A minibinder against the flagellar chaperone FliS

The starting design was a helical minibinder of 66 residues, set against FliS, a bacterial flagellar secretion chaperone. All structures and effects on binding described here are computed estimates, and none was measured.

Target sequence: MSPGQYYNEYLNVQVSTSNKVKLIILLYERAVFLLQNARDLNGKDQIRQRCKNIVKAQEIILELLSALNFQAGEVAKSLHSLYVYFYKRLNDAIFKKDTKALDEIIRLLNLLKESWIEISNHPDIRKKNTVPQQTSMALRSV

Starting design: DAEREVRRLLREGRFAEARELARASGIPEDRIERLVRQGERAMYSAFFGPESPEEQEEARRRRRRR

Here is the predicted structure of the unmutated complex.
């Protein structure tokens, strides 16, 4: 398959709201995978590979950062600050060999990924707004 | 107050934690759902823009086709 054909096929896919969100989830999953691999590379002979995995995860974080619309309000500003923090914190993992930094960023990326998964599960809000569990919770408070 | 902290968690995209705090603080489930939906739309908009006229038009066309 030629590069132009592969690229055009990807762009020609009509992306629904849930498909756009799934692409974001895949970026999070890839970043987490890379950082988990780096966490397992603790030997002195593994420093180069560990750093390569961390830098690749930082590249994904920069991609997320560049995709943010800074004019979209408070959430975009909060995510921007979080992604900048992730990038800087991962520098500690590279230059200070701080494995706690890896665990922290992996946990936070997984929390954000779960939030995106929740967004992907609400493709038709009209029908989902009548979820019965809200009513049963009120009845149980008697 | 608790609702301010819930909104802070939502701005950071931490929906599960925001729900837990809201429930523990006695916020009604109906209000929790509205707050989380606002956070979800805001998080989506942070990447894909506010509700575009084309996306609104597409949603209306899907509904009318049914």
């Amino acid at each position: 398959m030629s590069p132009g054909q592969y690229y055009n096929e990807y762009l020609n896919v009509q992306v629904s709201t849930s498909n756009k969100v799934k692409l974001i989830i895949l970026l999070y999953e890839r970043a987490v995978f890379l950082l988990q691999n780096a966490r397992d590379l603790n030997g002195k002979d593994q420093i180069r590979q560990r750093c390569k995995n961390i830098v690749k995860a930082q590249e994904i974080i920069l991609e997320l950062l560049s995709a943010l619309n800074f004019q979209a309000g408070e959430v975009a500003k909060s995510l921007h600050s979080l992604y900048v923090y992730f990038y800087k914190r991962l520098n500690d993992a590279i230059f200070k060999k701080d494995t706690k930094a890896l665990d922290e960023i992996i946990r936070l990326l997984n929390l954000l990924k779960e939030s995106w998964i929740e967004i992907s599960n609400h493709p038709d809000i009209r029908k989902k707004n009548t979820v019965p569990q809200q009513t049963s919770m009120a009845l149980r408070s008697v | 107050d608790a609702e301010r902290e819930v909104r802070r968690l939502l701005r950071e995209g931490r929906f599960a934690e925001a729900r837990e705090l809201a429930r523990a603080s006695g916020i009604p489930e109906d209000r929790i759902e509205r707050l989380v939906r606002q956070g979800e739309r805001a998080m989506y908009s942070a990447f894909f823009g506010p509700e575009s006229p084309e996306e609104q038009e597409e949603a209306r066309r899907r509904r009318r086709r049914r």

The binder's third helix supplied most of the interface. Its Phe47 sat among target Ile24, Leu64, Ala67, Leu68, Tyr83 and Trp116, with binder Met43, Tyr44, Ala46 and Phe48 covering the surrounding surface. Earlier in that helix, Arg37 and Glu40 met target His122. The binder's first helix touched target Glu74 and Val75, while the following loop and second helix lay against the target helix bearing Ser115, Glu118 and Ile119. This design was the initial running best.

For the F15L variant, the predicted strength of binding held steady. Phe15, in the binder's second helix, had rested against target Ser115, Glu118 and Ile119 and made a backbone hydrogen bond to Ser115. Leucine preserved everything except the Glu118 contact, suggesting that a smaller hydrophobic side chain sufficed. The change was not kept.

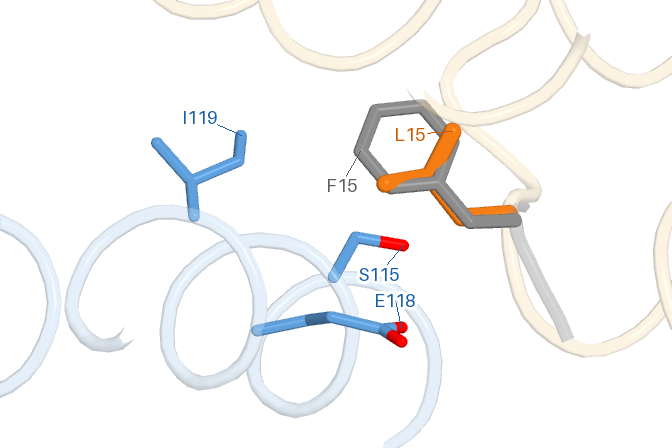
F15L beside target Ser115, Glu118 and Ile119, with the old side chain in gray, the new one in orange and target residues in blue. Each close-up shows one of several predicted models, with close polar atoms joined by dashes; the text follows the consensus of the predictions, so the two can differ.

With Y44S, the binder was predicted to bind far more weakly than the running best. Tyr44 in the third helix had leaned on target Val21, whereas serine only grazed that residue and target Thr17, Trp116 and Ile119. A small polar side chain probably left this largely hydrophobic patch poorly covered, and tyrosine stayed.

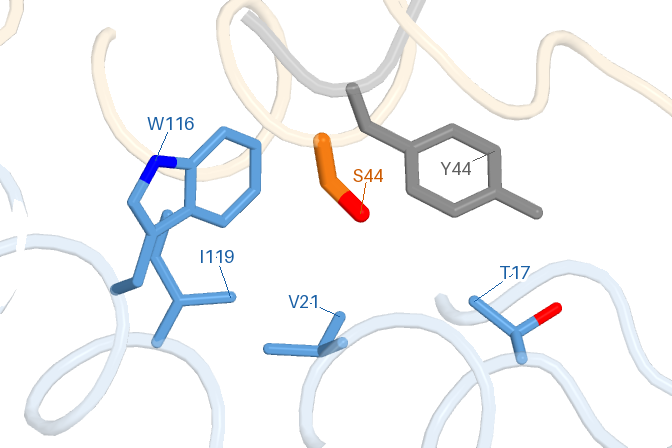
Y44S with target Thr17, Val21, Trp116 and Ile119, the old binder laid onto the new pose.

The G13N variant bound the target worse in the prediction and was dropped. This binder loop position made a backbone hydrogen bond to target Ser115 with either residue, so the contacts did not explain the loss. The loop may have needed a backbone shape that glycine adopts more easily.

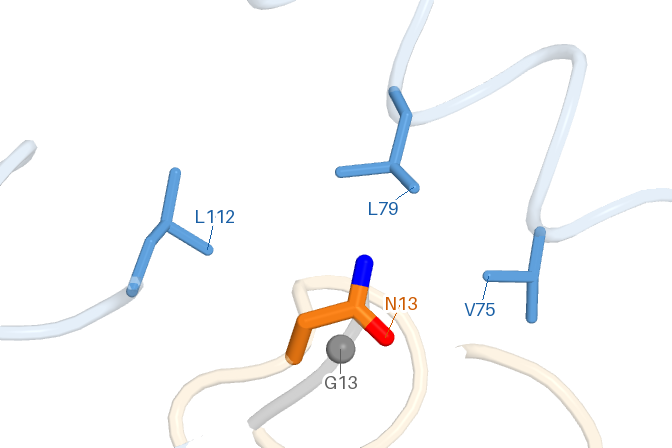
G13N with target Val75, Leu79 and Leu112.

Were the binder to take on E40D, the expected result would be a large loss of binding. Glu40 had lain against target Ile119 and hydrogen-bonded to His122, although its negative charge was close to that of target Glu118. The aspartate variant could not be placed reliably and was discarded. Shortening the side chain plausibly sacrificed reach while retaining the unfavorable charge.

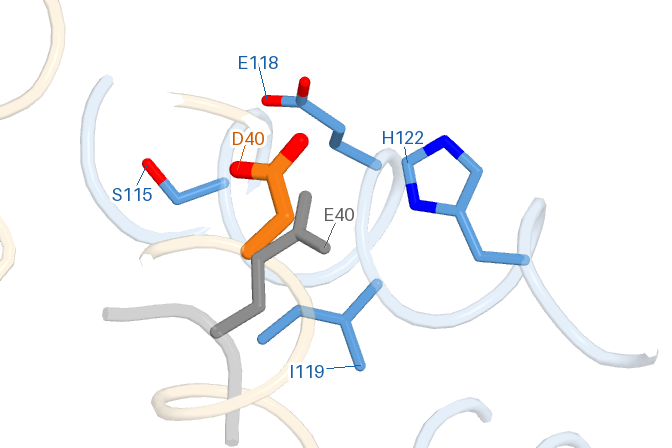
E40D laid onto the earlier design's pose, with target Ser115, Glu118, Ile119 and His122.

For M43Y, computed binding strength fell sharply. Binder Met43 had fitted against target Ser115, Trp116 and Ile119, near the middle of the interface. Tyrosine yielded no dependable arrangement of the complex, so its contacts were unknown. A rigid ring may have been too broad for a space that suited flexible methionine, which was retained.

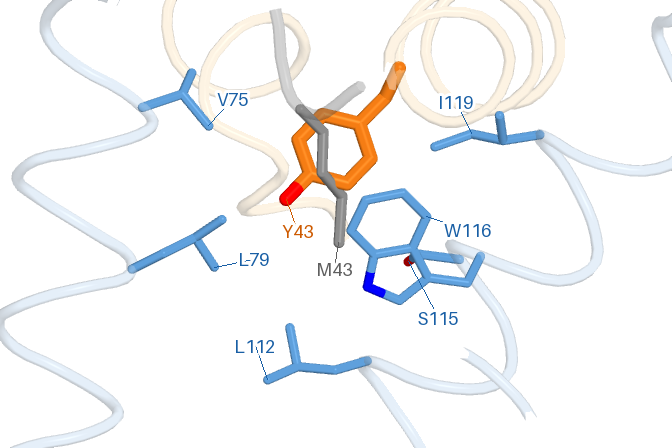
M43Y laid onto the earlier design's pose, with target Val75, Leu79, Leu112, Ser115, Trp116 and Ile119.

With R37Q, the binder was predicted to bind about as strongly as the running best. Glutamine maintained arginine's contact with target His122 and added a hydrogen bond to it. Elsewhere, binder Glu17 formed a salt bridge with target Arg107, while binder Tyr44 and Phe48 reached target Ile119 and Trp116, respectively. These additions brought no clear advantage, and Arg37 stayed.

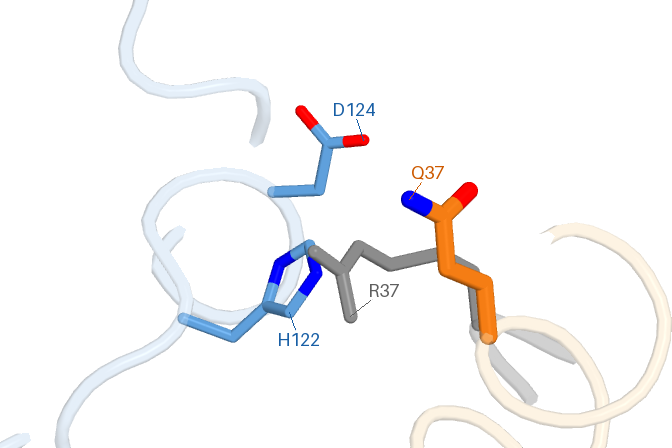
R37Q with target His122 and Asp124.

The R11E variant bound the target about the same, as modelled. Arg11 in the binder's first helix had touched target Glu74 and Val75, and glutamate touched only Val75. Since reversing the charge beside an acidic target residue made little difference, charge here seemed unimportant. The change was not carried forward.

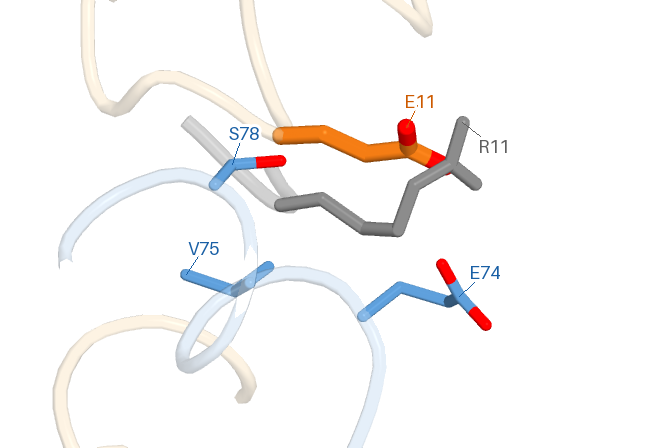
R11E with target Glu74, Val75 and Ser78.

Taking on Y44F was expected to leave binding essentially unchanged. Phenylalanine retained tyrosine's contact with target Val21 and also met Thr17 and Ile125, and the salt bridge from binder Glu17 to target Arg107 appeared again. Read alongside the serine variant, this suggested that the ring mattered and its hydroxyl was dispensable. The running best kept Tyr44.

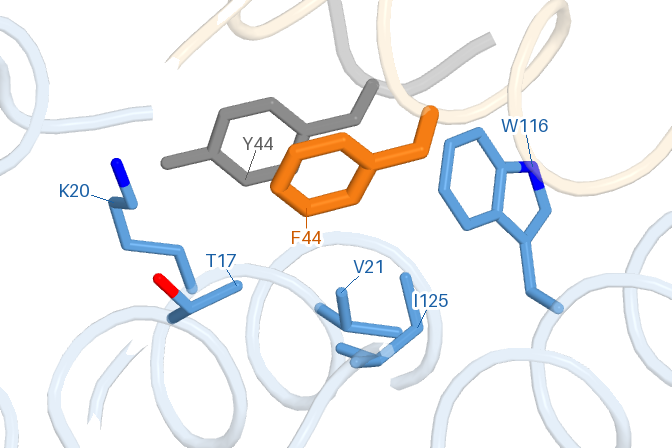
Y44F with target Thr17, Lys20, Val21, Trp116 and Ile125.

For the M43E variant, predicted binding shrank greatly, and the change was rejected. Where methionine had nestled against target Ser115, Trp116 and Ile119, glutamate left the binder without a trustworthy placement. Burying a charge against that mostly nonpolar surface would probably be costly. Together with the tyrosine result, this pointed to a need for both a slim shape and hydrophobic character.

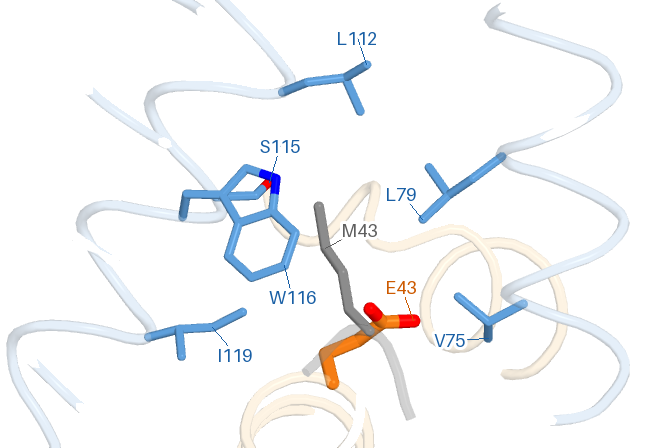
M43E laid onto the earlier design's pose, with target Val75, Leu79, Leu112, Ser115, Trp116 and Ile119.

With E40T, the binder was computed to bind more weakly than the running best. Threonine still touched target Ile119 and removed the like charge near Glu118, but it lost glutamate's hydrogen bond to target His122. Relieving the repulsion apparently did not make up for the shorter reach, and the change was set aside.

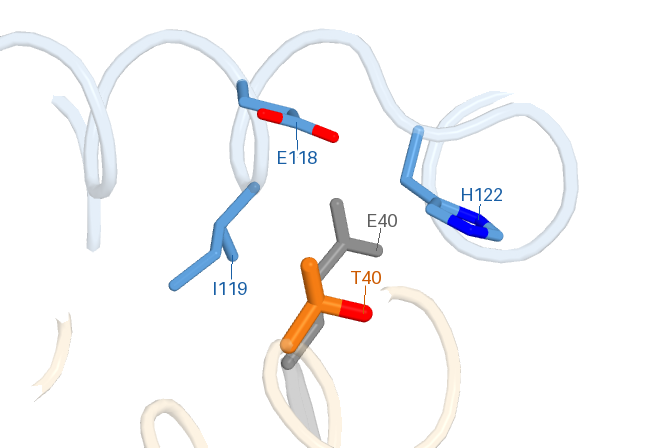
E40T with target Glu118, Ile119 and His122.

The E40F variant bound the target worse in the prediction. Phenylalanine gave up the charge and the hydrogen bond to target His122, and spread across target Glu118, Ile119, His122 and Ile125. That broader coverage did not account for the decline, though a stiff, bulky ring may have fitted awkwardly. Glutamate remained in the running best.

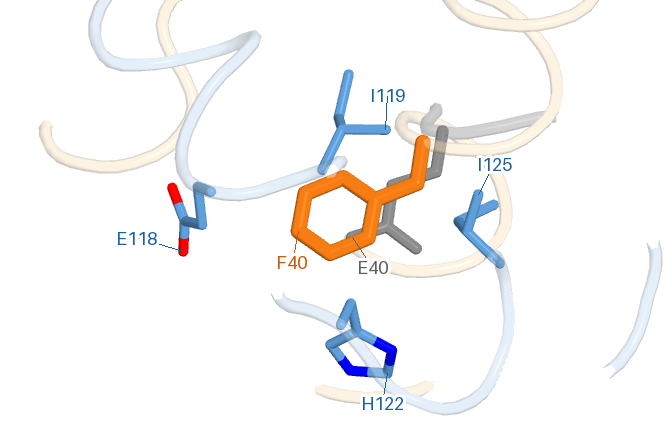
E40F with target Glu118, Ile119, His122 and Ile125, the old binder laid onto the new pose.

Were the binder to take on R37E, no real change in binding would be expected. Glutamate lost arginine's contact with target His122 and only brushed Ile125 and Lys128, while binder Tyr44 picked up target Ile119. The His122 contact from this position therefore appeared expendable. The change was not adopted.

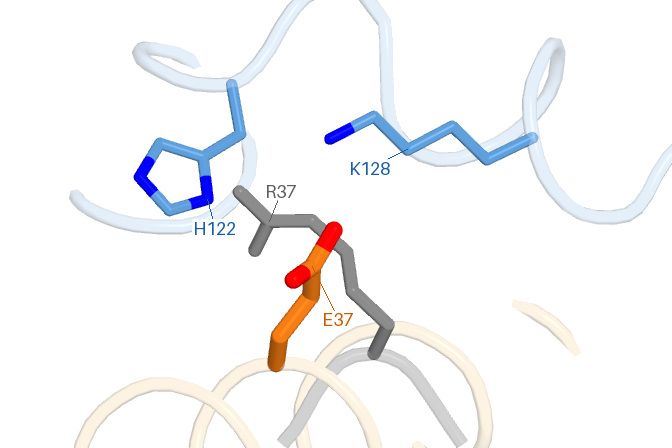
R37E with target His122 and Lys128.

For A46W, the modelled strength of binding dropped steeply. Binder Ala46 had sat against target Ala76, close enough for a hydrogen bond between its backbone and that of target Asn69. With tryptophan, the binder's position was too uncertain to assign contacts. So close an approach probably left no room for a large ring system, and alanine stayed.

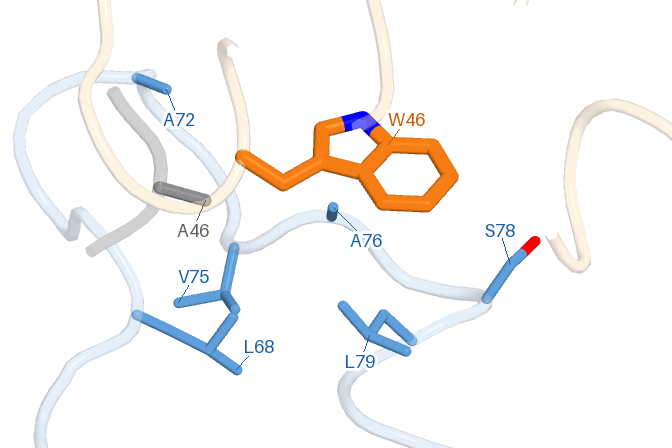
A46W with target Leu68, Ala72, Val75, Ala76, Ser78 and Leu79.

With R37K, predicted binding was about as strong as that of the running best. Lysine left target His122, where arginine had rested, and made only a glancing contact with Asp124. Binder Glu17 gained a salt bridge to target Arg107 and a contact with Leu111, but binder Arg14 also brought a like charge near Arg107. Position 37 again looked tolerant, and the running best was unchanged.

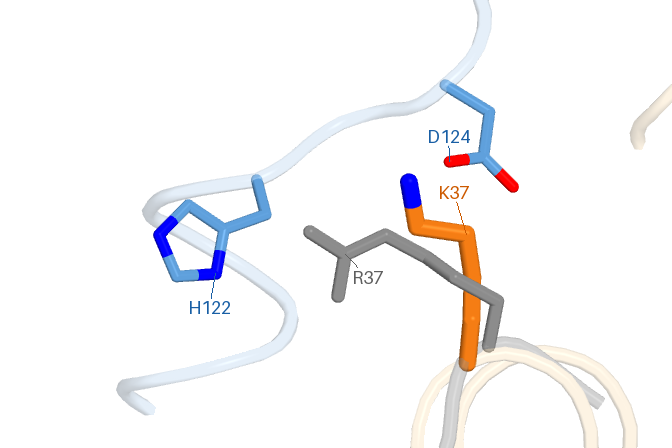
R37K with target His122 and Asp124.

The F48Q variant was computed to bind the target worse and was not kept. Binder Phe48 had covered target Lys20 and Ile24; glutamine lost both contacts and made a backbone hydrogen bond to target Asn69. Binder Phe47 gained a backbone hydrogen bond to target Lys20, and binder Tyr44 reached target Ile119. These gains seemingly could not replace a ring lying against isoleucine and the nonpolar stem of lysine.

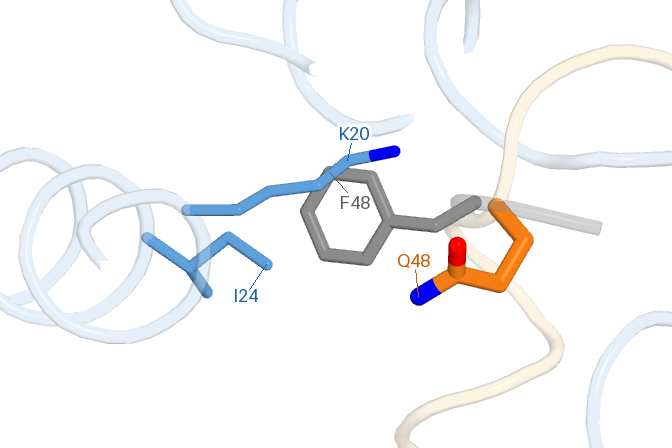
F48Q with target Lys20 and Ile24.

Taking on F47L brought a predicted loss of binding. Leucine still met target Ile24, Ala67, Leu68 and Trp116, but no longer reached Leu64 or Tyr83. Although binder Tyr44 added a contact with target Ile119, the smaller side chain probably left this hydrophobic pocket underfilled. Phe47 was retained.

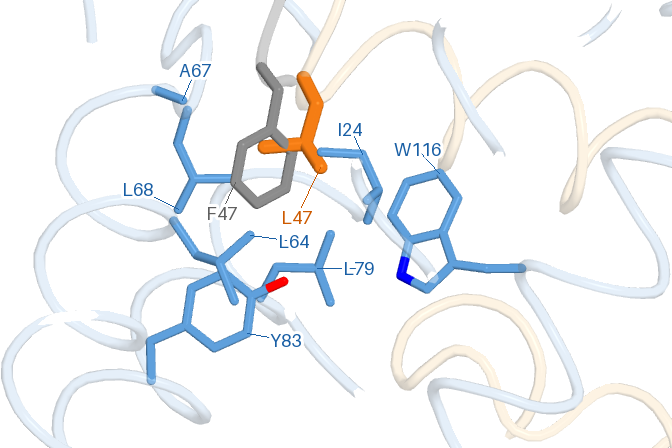
F47L with target Ile24, Leu64, Ala67, Leu68, Leu79, Tyr83 and Trp116.

For the E40M variant, the predicted strength of binding grew, and it became the running best. Methionine lay along target Glu118, Ile119, His122 and Ile125, giving up the His122 hydrogen bond but removing the like charge beside Glu118. Binder Glu17 also paired with target Arg107, and binder Phe48 reached target Trp116, though both contacts had appeared with R37Q without benefit.

Phenylalanine at position 40 had touched the same target residues and fared worse, so coverage alone was not the explanation. A likelier reading was that the site favored a long, flexible, uncharged side chain. Aspartate and threonine were short, phenylalanine was rigid, and glutamate had the reach but carried a charge.

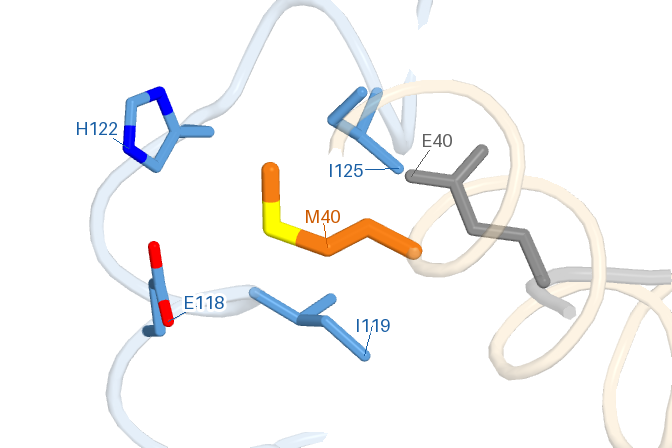
E40M with target Glu118, Ile119, His122 and Ile125, the old binder laid onto the new pose.

With A46L added to the Met40 design, the binder was predicted to bind far more weakly than the running best. Alanine had touched target Val75 and Ala76 in that design. Leucine also reached target Leu68 and Leu79 and preserved the backbone hydrogen bond with Asn69, but the binder shifted. Its Met43 lost target Ser115, and its Phe47 lost target Leu64 and Tyr83. As with tryptophan, extra bulk seemed to prevent close seating, and the change was dropped.

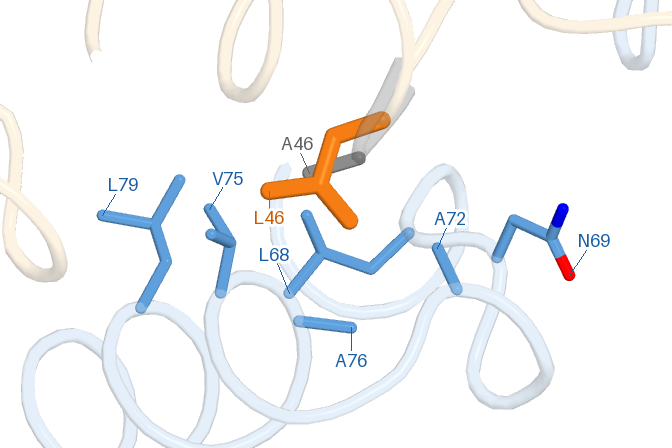
A46L with target Leu68, Asn69, Ala72, Val75, Ala76 and Leu79.

The A42G variant, also built on the Met40 design, bound the target better in the prediction and was kept. Ala42 in the binder's third helix had pressed against target Val75, which glycine scarcely reached. The contacts did not explain the gain, and glycine usually makes a helix less stable. Removing the methyl group may have let the helix settle more comfortably against the target.

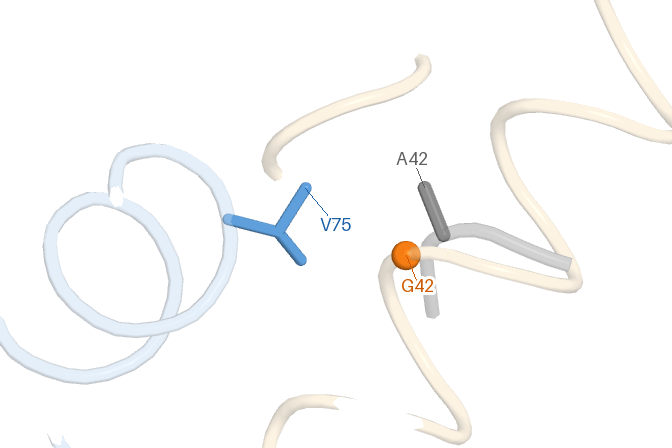
A42G with target Val75.

The best design overall carried E40M/A42G. It was predicted to bind far better than the starting design, and its interface was modelled with confidence.

Final design: DAEREVRRLLREGRFAEARELARASGIPEDRIERLVRQGMRGMYSAFFGPESPEEQEEARRRRRRR

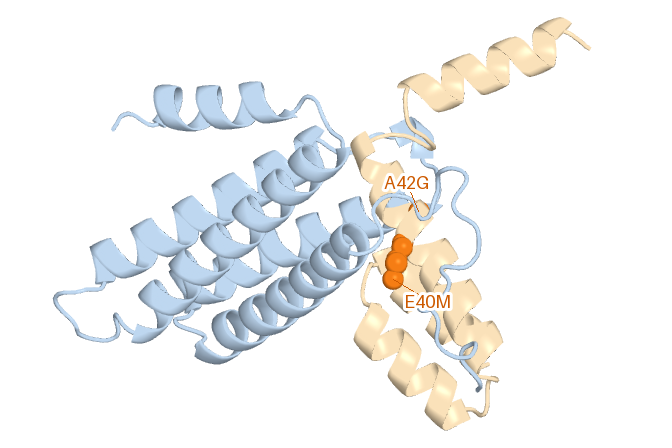
The whole final complex, with the target in pale blue, the binder in pale orange and the E40M/A42G changes as orange spheres.

The predictions favored a binder whose third helix lay close to FliS and presented a well-fitted hydrophobic face. They preferred phenylalanine at binder position 47, reaching target Leu64 and Tyr83, and methionine at 43, against target Trp116 and Ile119. Aromatic rings suited binder positions 44 and 48, over target Val21 and Ile24. Position 40 did best with long, flexible, neutral methionine beside target Glu118 and His122. Small residues were favored at three other binder positions: alanine at 46, where the backbone bonded to target Asn69, and glycine at 42 and in the loop at 13.

Binder positions 11, 15 and 37 accepted the substitutions tried without predicted gain or loss. The predictions argued most strongly against bulk at 46, tyrosine or a negative charge at 43, serine at 44 and aspartate at 40. They also disfavored threonine or phenylalanine at 40, asparagine at 13, and giving up the ring at 47 or 48.